Target, TonB C-terminal domain-containing protein from Pseudoalteromonas: MYKSLFALTLVCTSISSFANPDLSGRNPFVDIQAQVLDTSTGKPTWQRLDHIPYVQYPTGLLNQQGSGCAIVNFAVTPDGVVKNLNIENSAPKRFSKDVRKAARQIVRDWQWPERTDDQTLELTMRFDYCLTFDYDKKSEAIAMCVEHSEQACE
Starting binder: MTKQEKIEKAIEFIRSFPKIDGDLAFMKSGLMDMKNGEATEAEIKQMRHLLEKILKKHPEESKEFYELLSELVQ

Computed backbone of the complex, before any changes:
Amino acid sequence: MYKSLFALTLVCTSISSFANPDLSGRNPFVDIQAQVLDTSTGKPTWQRLDHIPYVQYPTGLLNQQGSGCAIVNFAVTPDGVVKNLNIENSAPKRFSKDVRKAARQIVRDWQWPERTDDQTLELTMRFDYCLTFDYDKKSEAIAMCVEHSEQACE
Amino acid sequence: MTKQEKIEKAIEFIRSFPKIDGDLAFMKSGLMDMKNGEATEAEIKQMRHLLEKILKKHPEESKEFYELLSELVQ
């Protein structure tokens, strides 16, 4: 009987996308850090107005209990419109799709302040995705994330 | 229930989910920060915004959990 509803149900609910780690017995620490640089000076010119918009932690990184990063180039108009969004790099390469998707969401959902100067700003942001599945090691995980954020995103 | 007891109940409730995705991992991480007095206002705002998304994804498990979390992230 090709009442295919059964096939869809079975495929959607039990499948390999659910090879996610079993977190039921563990207490994770999850954080996303952001750096914003003016590419012409190398200095921060834009600060987060509030907080990083929530984005789901990249699924591939979650499954491997791993960290990652992405570098994003884009422009912001005076009225806060994002243009020319380009992912310059991301790591690890085997989860590049998920890492890049998260980076795009952060930039698109970020509330960019309005400015009066009529200038479109060219910006580069780096995001670092930090995770540990042992919350008691939160401080160590943050320190390692900071250390990695100072290295090339590769 | 005390605030601490509510936090611990919320953490335990997440443990009862058959699969935990990145949204629930973030929520559990935030609850651990709250338990230890280390949650930032930015983190609590993110948990607040996330709460509706979790309810949509997990409607059958979520009523008591939503009520508990909404009290915690006010």

All structures and binding effects described here are computed, not measured, and only experiments could confirm them.

## Candidate 1

Three mutations went in together: K19M, F26L and S29F. Predicted binding was far weaker, and the starting design remained the current lead. In that design, the binder's Lys19, in a loop, had no steady contact with the target. Phe26 in helix 2 packed against the target's Tyr54, and Ser29, one turn further along, packed against Phe29 and Val30 and hydrogen-bonded to the backbone of Val30. With all three changed, the model no longer gave a dependable placement for the binder. Phenylalanine cannot make serine's side-chain hydrogen bond, which may have contributed, but the three effects cannot be separated.

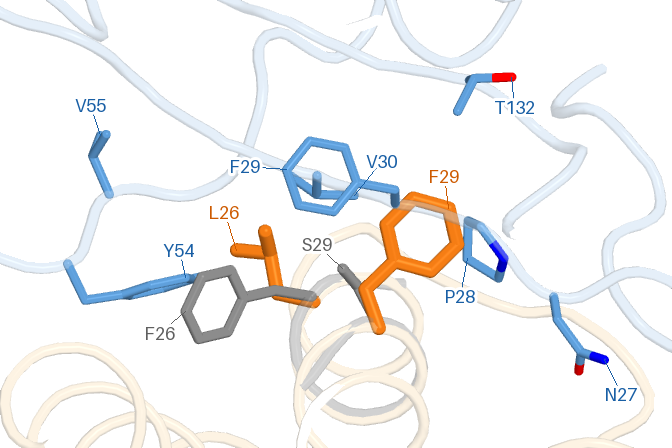
F26L and S29F, with the old side chains in gray, the new ones in orange and the target's residues, including Val30 and Tyr54, in blue; the variant is laid onto the earlier design's pose. Each close-up shows one of several predicted models, with close polar atoms joined by dashes; a bond that most other predictions lack is treated as absent in the text.

## Candidate 2

S29G changed only Ser29 in helix 2, and was predicted to be severely harmful. The current lead stayed in place. Ser29 had touched the target's Phe29 and Val30 and hydrogen-bonded to the Val30 backbone. Glycine has no side chain to do either job, and this probably explains much of the loss: the binder's predicted position became unreliable.

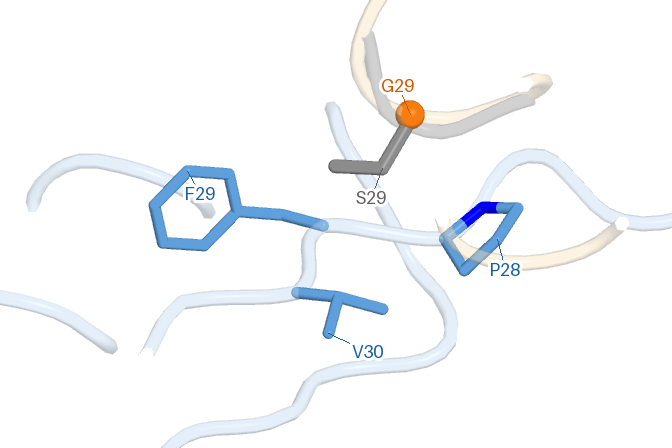
S29G beside the target's Pro28, Phe29 and Val30, with the variant laid onto the earlier design's pose.

## Candidate 3

M32P replaced Met32, also in helix 2, with proline. The mutation was predicted to diminish binding greatly, so the lead did not change. Met32 had packed against the target's Asn27 and Tyr135, and with proline no trustworthy arrangement of the two chains emerged. Proline is poorly tolerated inside helices, so the likely problem was damage to the helix that carries much of the interface.

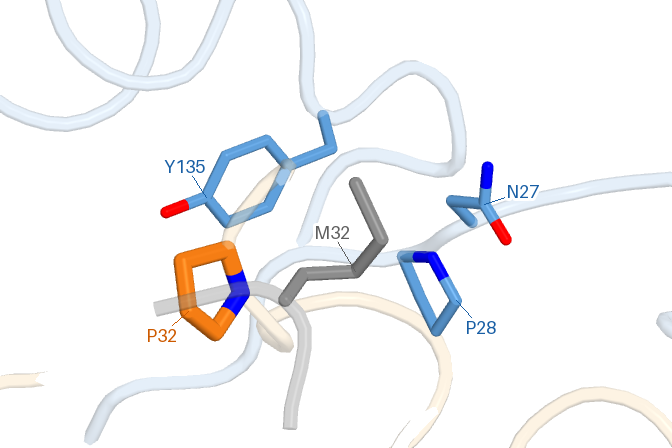
M32P beside the target's Asn27, Pro28 and Tyr135, with the variant laid onto the earlier design's pose.

## Candidate 4

M32F put an aromatic ring at the same position. Predicted binding was again far weaker, and the starting design was kept. Methionine's contacts with the target's Asn27 and Tyr135 could not be traced in the variant, because its docking was no longer predicted with confidence. Phenylalanine is nonpolar, as methionine is, so loss of greasiness is an unlikely cause; its bulkier, stiffer ring may have fitted poorly.

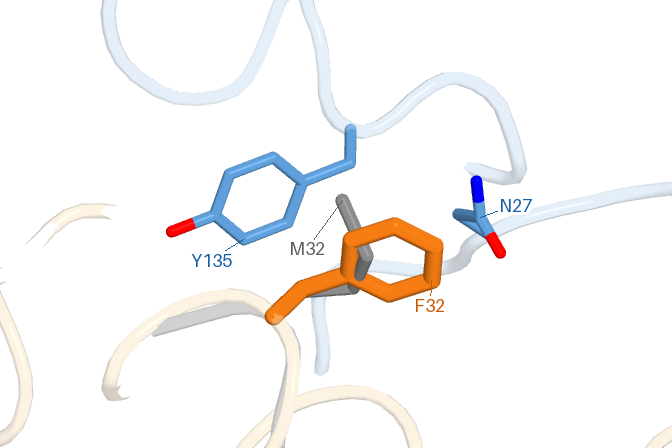
M32F beside the target's Asn27 and Tyr135, with the variant laid onto the earlier design's pose.

## Candidate 5

K28L exchanged the charged Lys28 of helix 2 for leucine. It was predicted to boost binding by a large margin and became the current lead. Lys28 had hydrogen-bonded to the backbone of the target's Arg26 and packed against Asn27 and Pro28. Leu28 kept only the Pro28 contact. Elsewhere, the binder's Arg15 gained a hydrogen bond to the Arg26 backbone, while Asp23 lost its hydrogen bond to Tyr54. A nonpolar side chain probably suits the nonpolar surface of Pro28 better than a charged one.

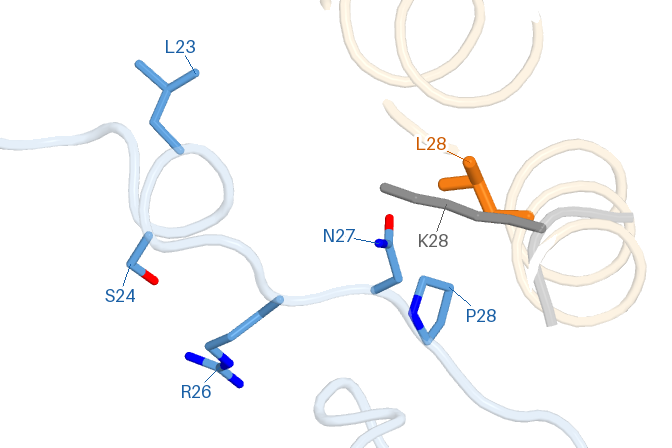
K28L beside the target's Leu23, Ser24, Arg26, Asn27 and Pro28.

## Candidate 6

L28Q tried a polar side chain at the position just changed. Predicted binding was weaker, and the lead kept Leu28. Gln28 still packed against the target's Pro28 and added a hydrogen bond to Asn27. The binder's Asp23 also regained its hydrogen bond to Tyr54, although Phe26 lost its contact with Val30. More hydrogen bonds did not bring a better prediction, perhaps because glutamine's polar group is less at ease against proline than leucine is.

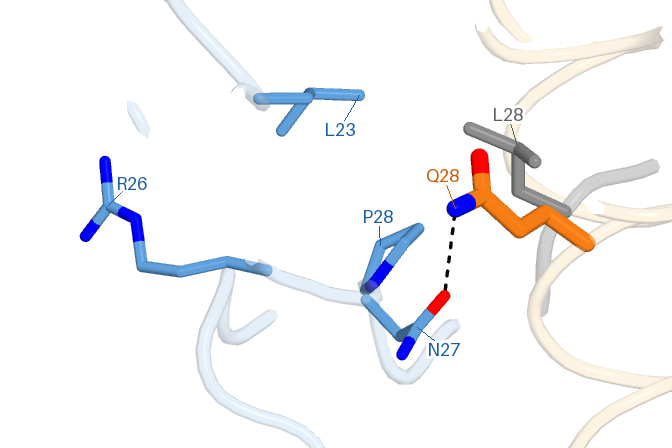
L28Q beside the target's Leu23, Arg26, Asn27 and Pro28.

## Candidate 7

S29G was tested again, now alongside Leu28. It was once more predicted to be very harmful, and the current lead stood. Ser29 had kept its packing against the target's Phe29 and Val30 and its hydrogen bond to the Val30 backbone. Removing the side chain again left the binder without a reliable predicted placement, so the gain from Leu28 did not appear to make up for the missing serine.

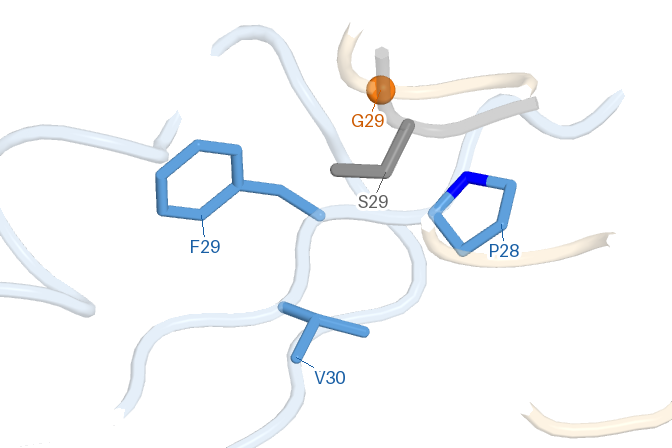
S29G beside the target's Pro28, Phe29 and Val30.

## Candidate 8

F26Y, L28N and S29N altered three positions on the same helix. Together they were predicted to weaken binding greatly, and none was carried forward. In the lead, Phe26 packed against the target's Val30, Leu28 against Pro28, and Ser29 against Phe29 and Val30 while hydrogen-bonding to the Val30 backbone. The variant's pose was too uncertain to show what replaced them. All three new side chains are more polar or larger than the old ones, but the set does not reveal which did the damage.

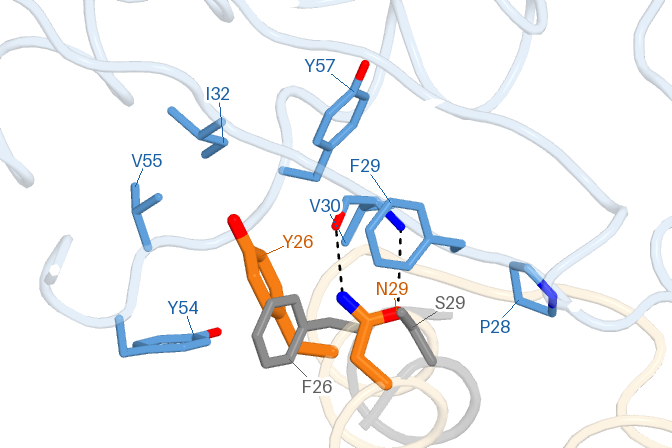
F26Y and S29N beside target residues including Pro28, Phe29, Val30 and Tyr54.

## Candidate 9

F26L, part of an earlier trio, was now made alone. It was predicted to be harmless, with binding about level, and the lead retained Phe26. Leu26 held the contact with the target's Val30 and added one with Gln56. Leucine is also nonpolar, which probably let it stand in for the aromatic ring here.

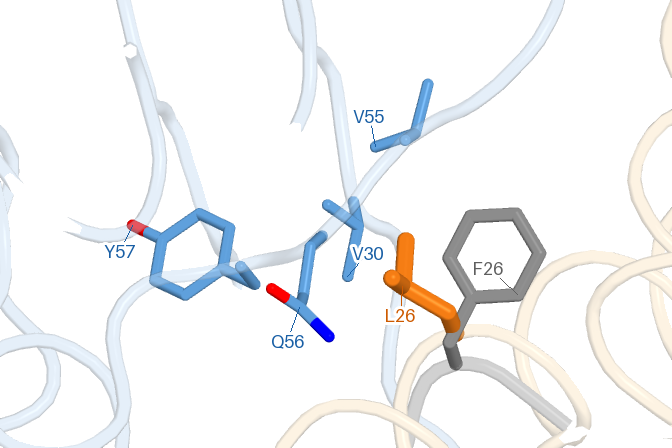
F26L beside the target's Val30, Val55, Gln56 and Tyr57.

## Candidate 10

M32Y brought a second aromatic side chain to position 32. Predicted binding was far weaker, so Met32 stayed. As with phenylalanine, the model lost its confident placement, and the contacts with the target's Asn27 and Tyr135 could not be followed. Tyrosine's rigid ring, like phenylalanine's, may be a poor substitute for methionine's slimmer, flexible chain.

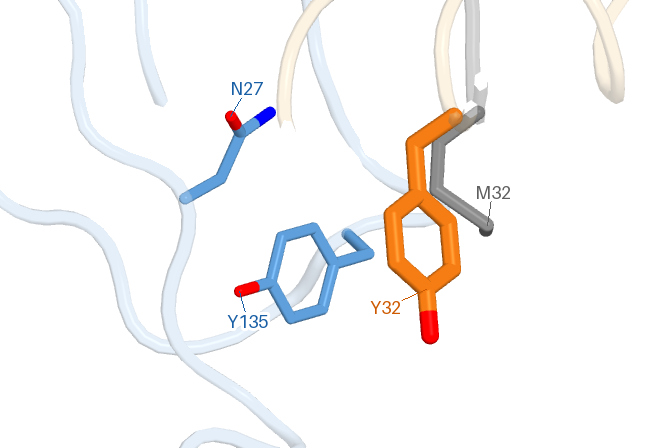
M32Y beside the target's Asn27 and Tyr135.

## Candidate 11

Q46W changed Gln46 in helix 3 to tryptophan. It was predicted to be helpful, and the variant became the current lead. Gln46 had packed against the target's Tyr54 and Val55 and hydrogen-bonded to the Val55 backbone. Trp46 instead hydrogen-bonded to the backbone of Ile52 and packed against Ile52, Pro53 and Tyr54. In helix 2, Asp23 regained its hydrogen bond to Tyr54 and touched Gln56, and Phe26 reached Ile32. The large aromatic side chain probably helped by covering more of the target's nonpolar surface.

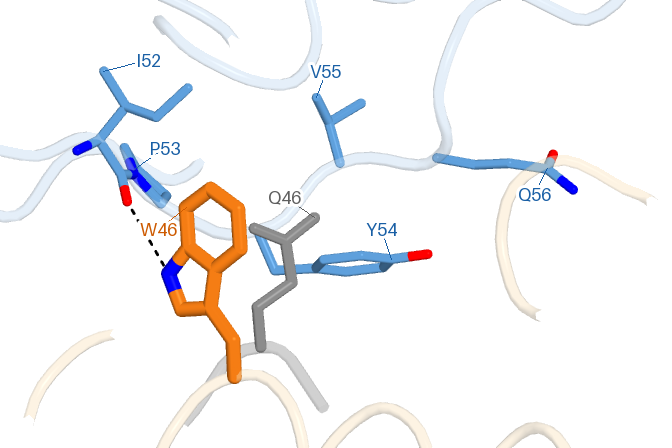
Q46W beside the target's Ile52, Pro53, Tyr54, Val55 and Gln56.

## Candidate 12

L28I swapped one nonpolar side chain for another of equal size. Predicted binding was essentially unchanged, and Leu28 stayed in the lead. Ile28 kept leucine's contact with the target's Pro28 and also touched Asn27. The similar result fits the idea that this spot mainly asks for a nonpolar side chain.

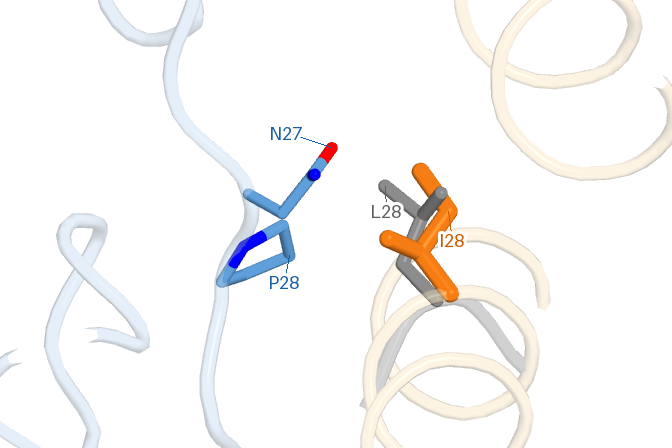
L28I beside the target's Asn27 and Pro28, with the old binder laid onto the new pose.

## Candidate 13

E43Q removed a negative charge from helix 3. The mutation was predicted to diminish binding severely, and the lead was kept. Neither Glu43 nor Gln43 had a steady contact with the target. Nearby, the binder's Trp46 gained a contact with Val55, while Asp23 lost Gln56 and His49 lost Tyr54. These modest shifts do not account for so large a drop.

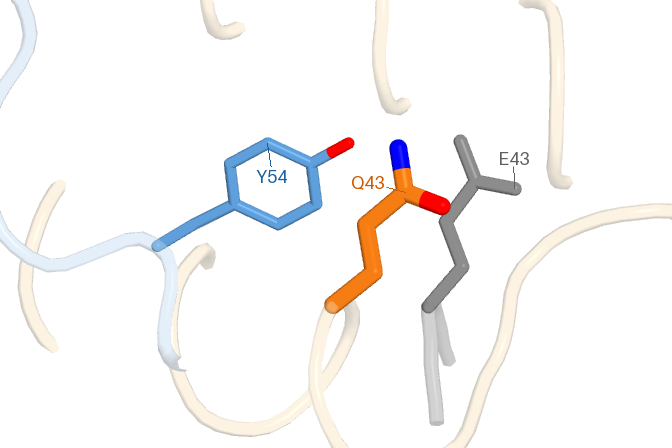
E43Q with the target's Tyr54.

## Candidate 14

S29G was repeated with both Leu28 and Trp46 present. Again it was predicted to be strongly harmful, and Ser29 remained. The serine's packing against the target's Phe29 and Val30, and its hydrogen bond to the Val30 backbone, were intact in the lead; with glycine, the binding arrangement became unreliable. The same result in three backgrounds suggests that this small side chain matters whatever sits at 28 or 46.

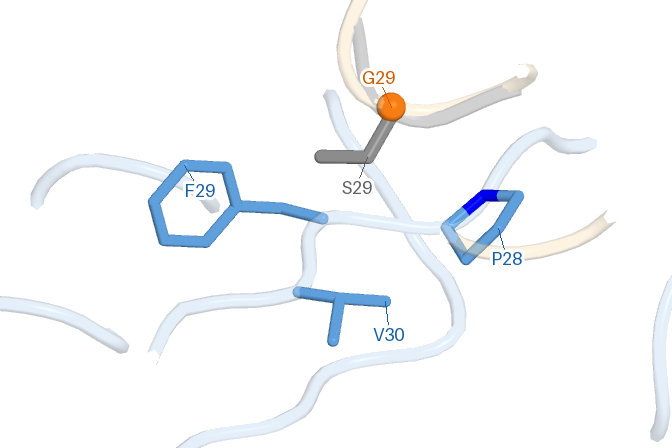
S29G beside the target's Pro28, Phe29 and Val30, with the variant laid onto the earlier design's pose.

## Candidate 15

D33E lengthened an acidic side chain in helix 2 without changing its charge. Predicted binding was weaker, and the lead held. Asp33 had packed against and hydrogen-bonded to the target's Tyr135 and formed a salt bridge with Lys138. Glu33 kept all of this and added Phe29, but the binder's Phe26 lost Ile32 and Tyr54 while gaining Gln56, and Asp23 lost Gln56. The extra length may have disturbed the fit, since the charge was preserved.

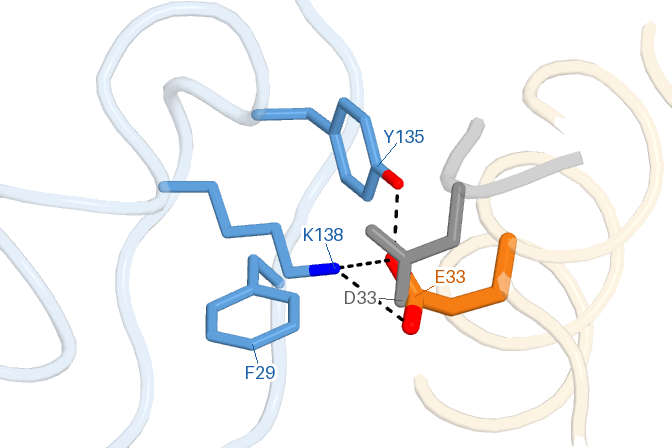
D33E beside the target's Phe29, Tyr135 and Lys138.

## Candidate 16

D33W replaced the same aspartate with a large aromatic residue. Predicted binding was far weaker, leaving the lead unchanged. The confident placement disappeared, and with it any clear view of the contacts to the target's Tyr135 and Lys138. Tryptophan has no negative charge to pair with Lys138, a probable part of the loss.

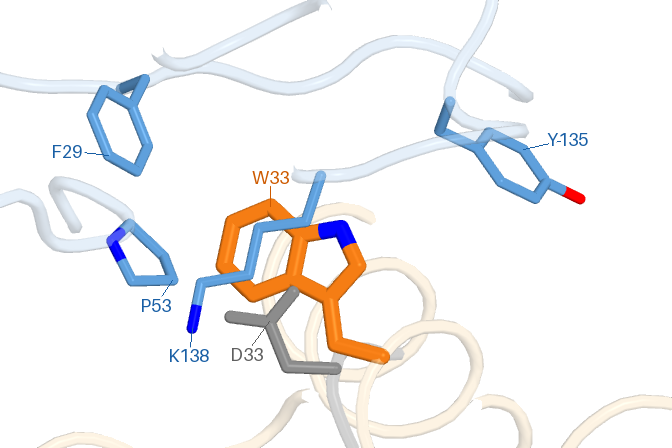
D33W beside the target's Phe29, Pro53, Tyr135 and Lys138.

## Candidate 17

D21N, D23S and E38R were combined. The set was predicted to be very harmful, and all three acidic residues stayed. Asp21, in a loop, made only marginal contact with the target's Gln56 and Leu62. Asp23, in helix 2, hydrogen-bonded to Tyr54 and packed against Gln56, and the loop residue Glu38 formed a salt bridge with Lys138. The variant had no dependable pose. Arginine at 38 would bring positive charge towards Lys138, a plausible source of repulsion, but no single mutation can be blamed.

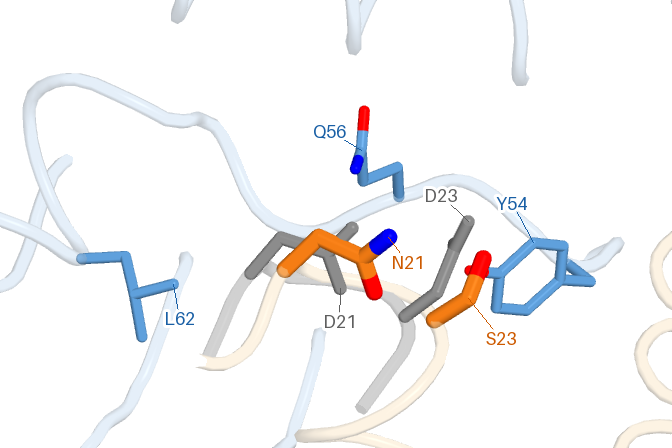
D21N and D23S beside the target's Tyr54, Gln56 and Leu62, with the variant laid onto the earlier design's pose.

## Candidate 18

W46Q, H49N and L50V changed three residues of helix 3, the first restoring the original glutamine. Predicted binding was stronger, and the trio became the current lead. Gln46 kept tryptophan's hydrogen bond to the target's Ile52 backbone and its packing on Tyr54, but not the contacts with Ile52 and Pro53. Asn49 lost His49's contact with Tyr54; Val50 preserved leucine's. Phe26 also gave up Val30, Ile32 and Tyr57. With fewer contacts overall, the gain is not explained by them, nor can it be assigned to one mutation.

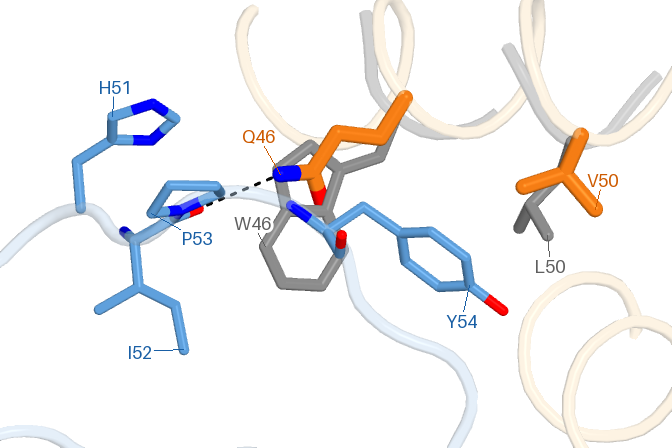
W46Q and L50V beside the target's His51, Ile52, Pro53 and Tyr54.

## Candidate 19

F26I placed a branched nonpolar side chain at position 26. It was predicted to diminish binding greatly, and the lead kept Phe26. Ile26 touched the target's Val30 instead of Tyr54. The binder's Gln46 lost both its contacts, with the Ile52 backbone and Tyr54, and Asp23 lost Gln56. New contacts appeared too: the backbone of Asp33 and Asn36 each hydrogen-bonded to Tyr135, and Lys53 packed against Tyr54. Losing the aromatic ring beside Tyr54 may have loosened this side of the interface.

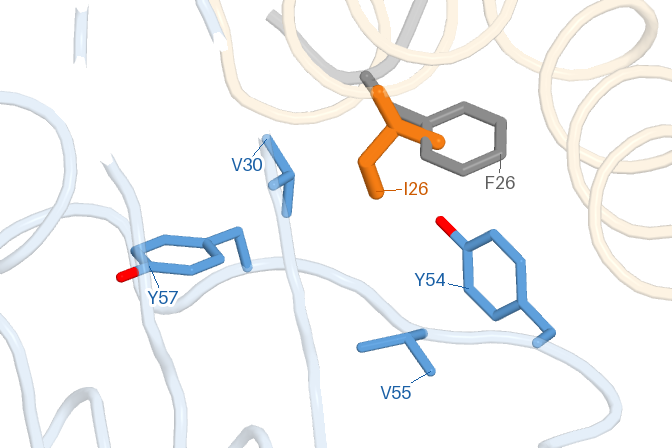
F26I beside the target's Val30, Tyr54, Val55 and Tyr57.

## The best design

Candidate 18 finished as the overall best, with predicted binding far stronger than the start. It differs from the starting design by K28L, H49N and L50V.

Final binder: MTKQEKIEKAIEFIRSFPKIDGDLAFMLSGLMDMKNGEATEAEIKQMRNVLEKILKKHPEESKEFYELLSELVQ

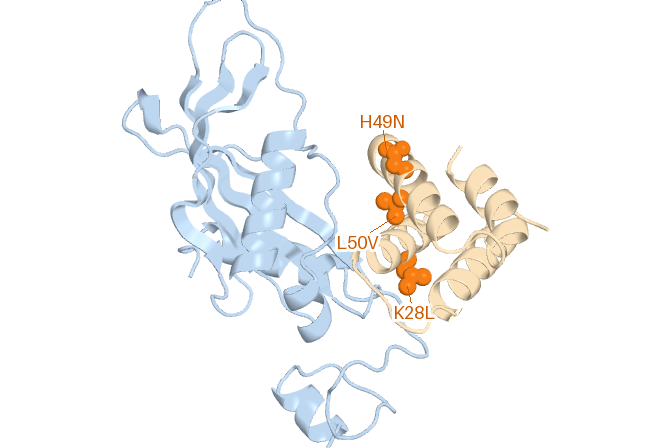
The whole final complex, with the target in pale blue, the binder in pale orange and the side chains that differ from the start as orange spheres.

## What this target wants from a binder

The predictions favor a binder whose second helix carries most of the interface. Position 28 should be nonpolar, to lie against the target's Pro28: leucine and isoleucine scored alike, while lysine and glutamine did worse. Position 29 should stay serine, which reaches Phe29 and Val30; glycine failed every time, and phenylalanine and asparagine failed only in combinations. Methionine is favored at 32, beside Asn27 and Tyr135, over proline, phenylalanine or tyrosine.

Position 33 favors a short acidic side chain for Tyr135 and Lys138; glutamate was weaker and tryptophan much more so. Phenylalanine is the safest choice at 26, near Tyr54. Leucine matched it in an earlier lead, but isoleucine did not in the last one.

In helix 3, position 46 is more open: tryptophan helped when introduced alone, yet glutamine returned in a better design alongside H49N and L50V, whose separate effects are unknown. Glu43 is best left alone, though its contacts do not show why. Keeping Asp21, Asp23 and Glu38 acidic is a sensible precaution rather than a proven need, since they were changed only together. Arg15, which hydrogen-bonds to the target's Asn27 and to the backbones of Leu23 and Arg26, was never varied, so its importance remains open.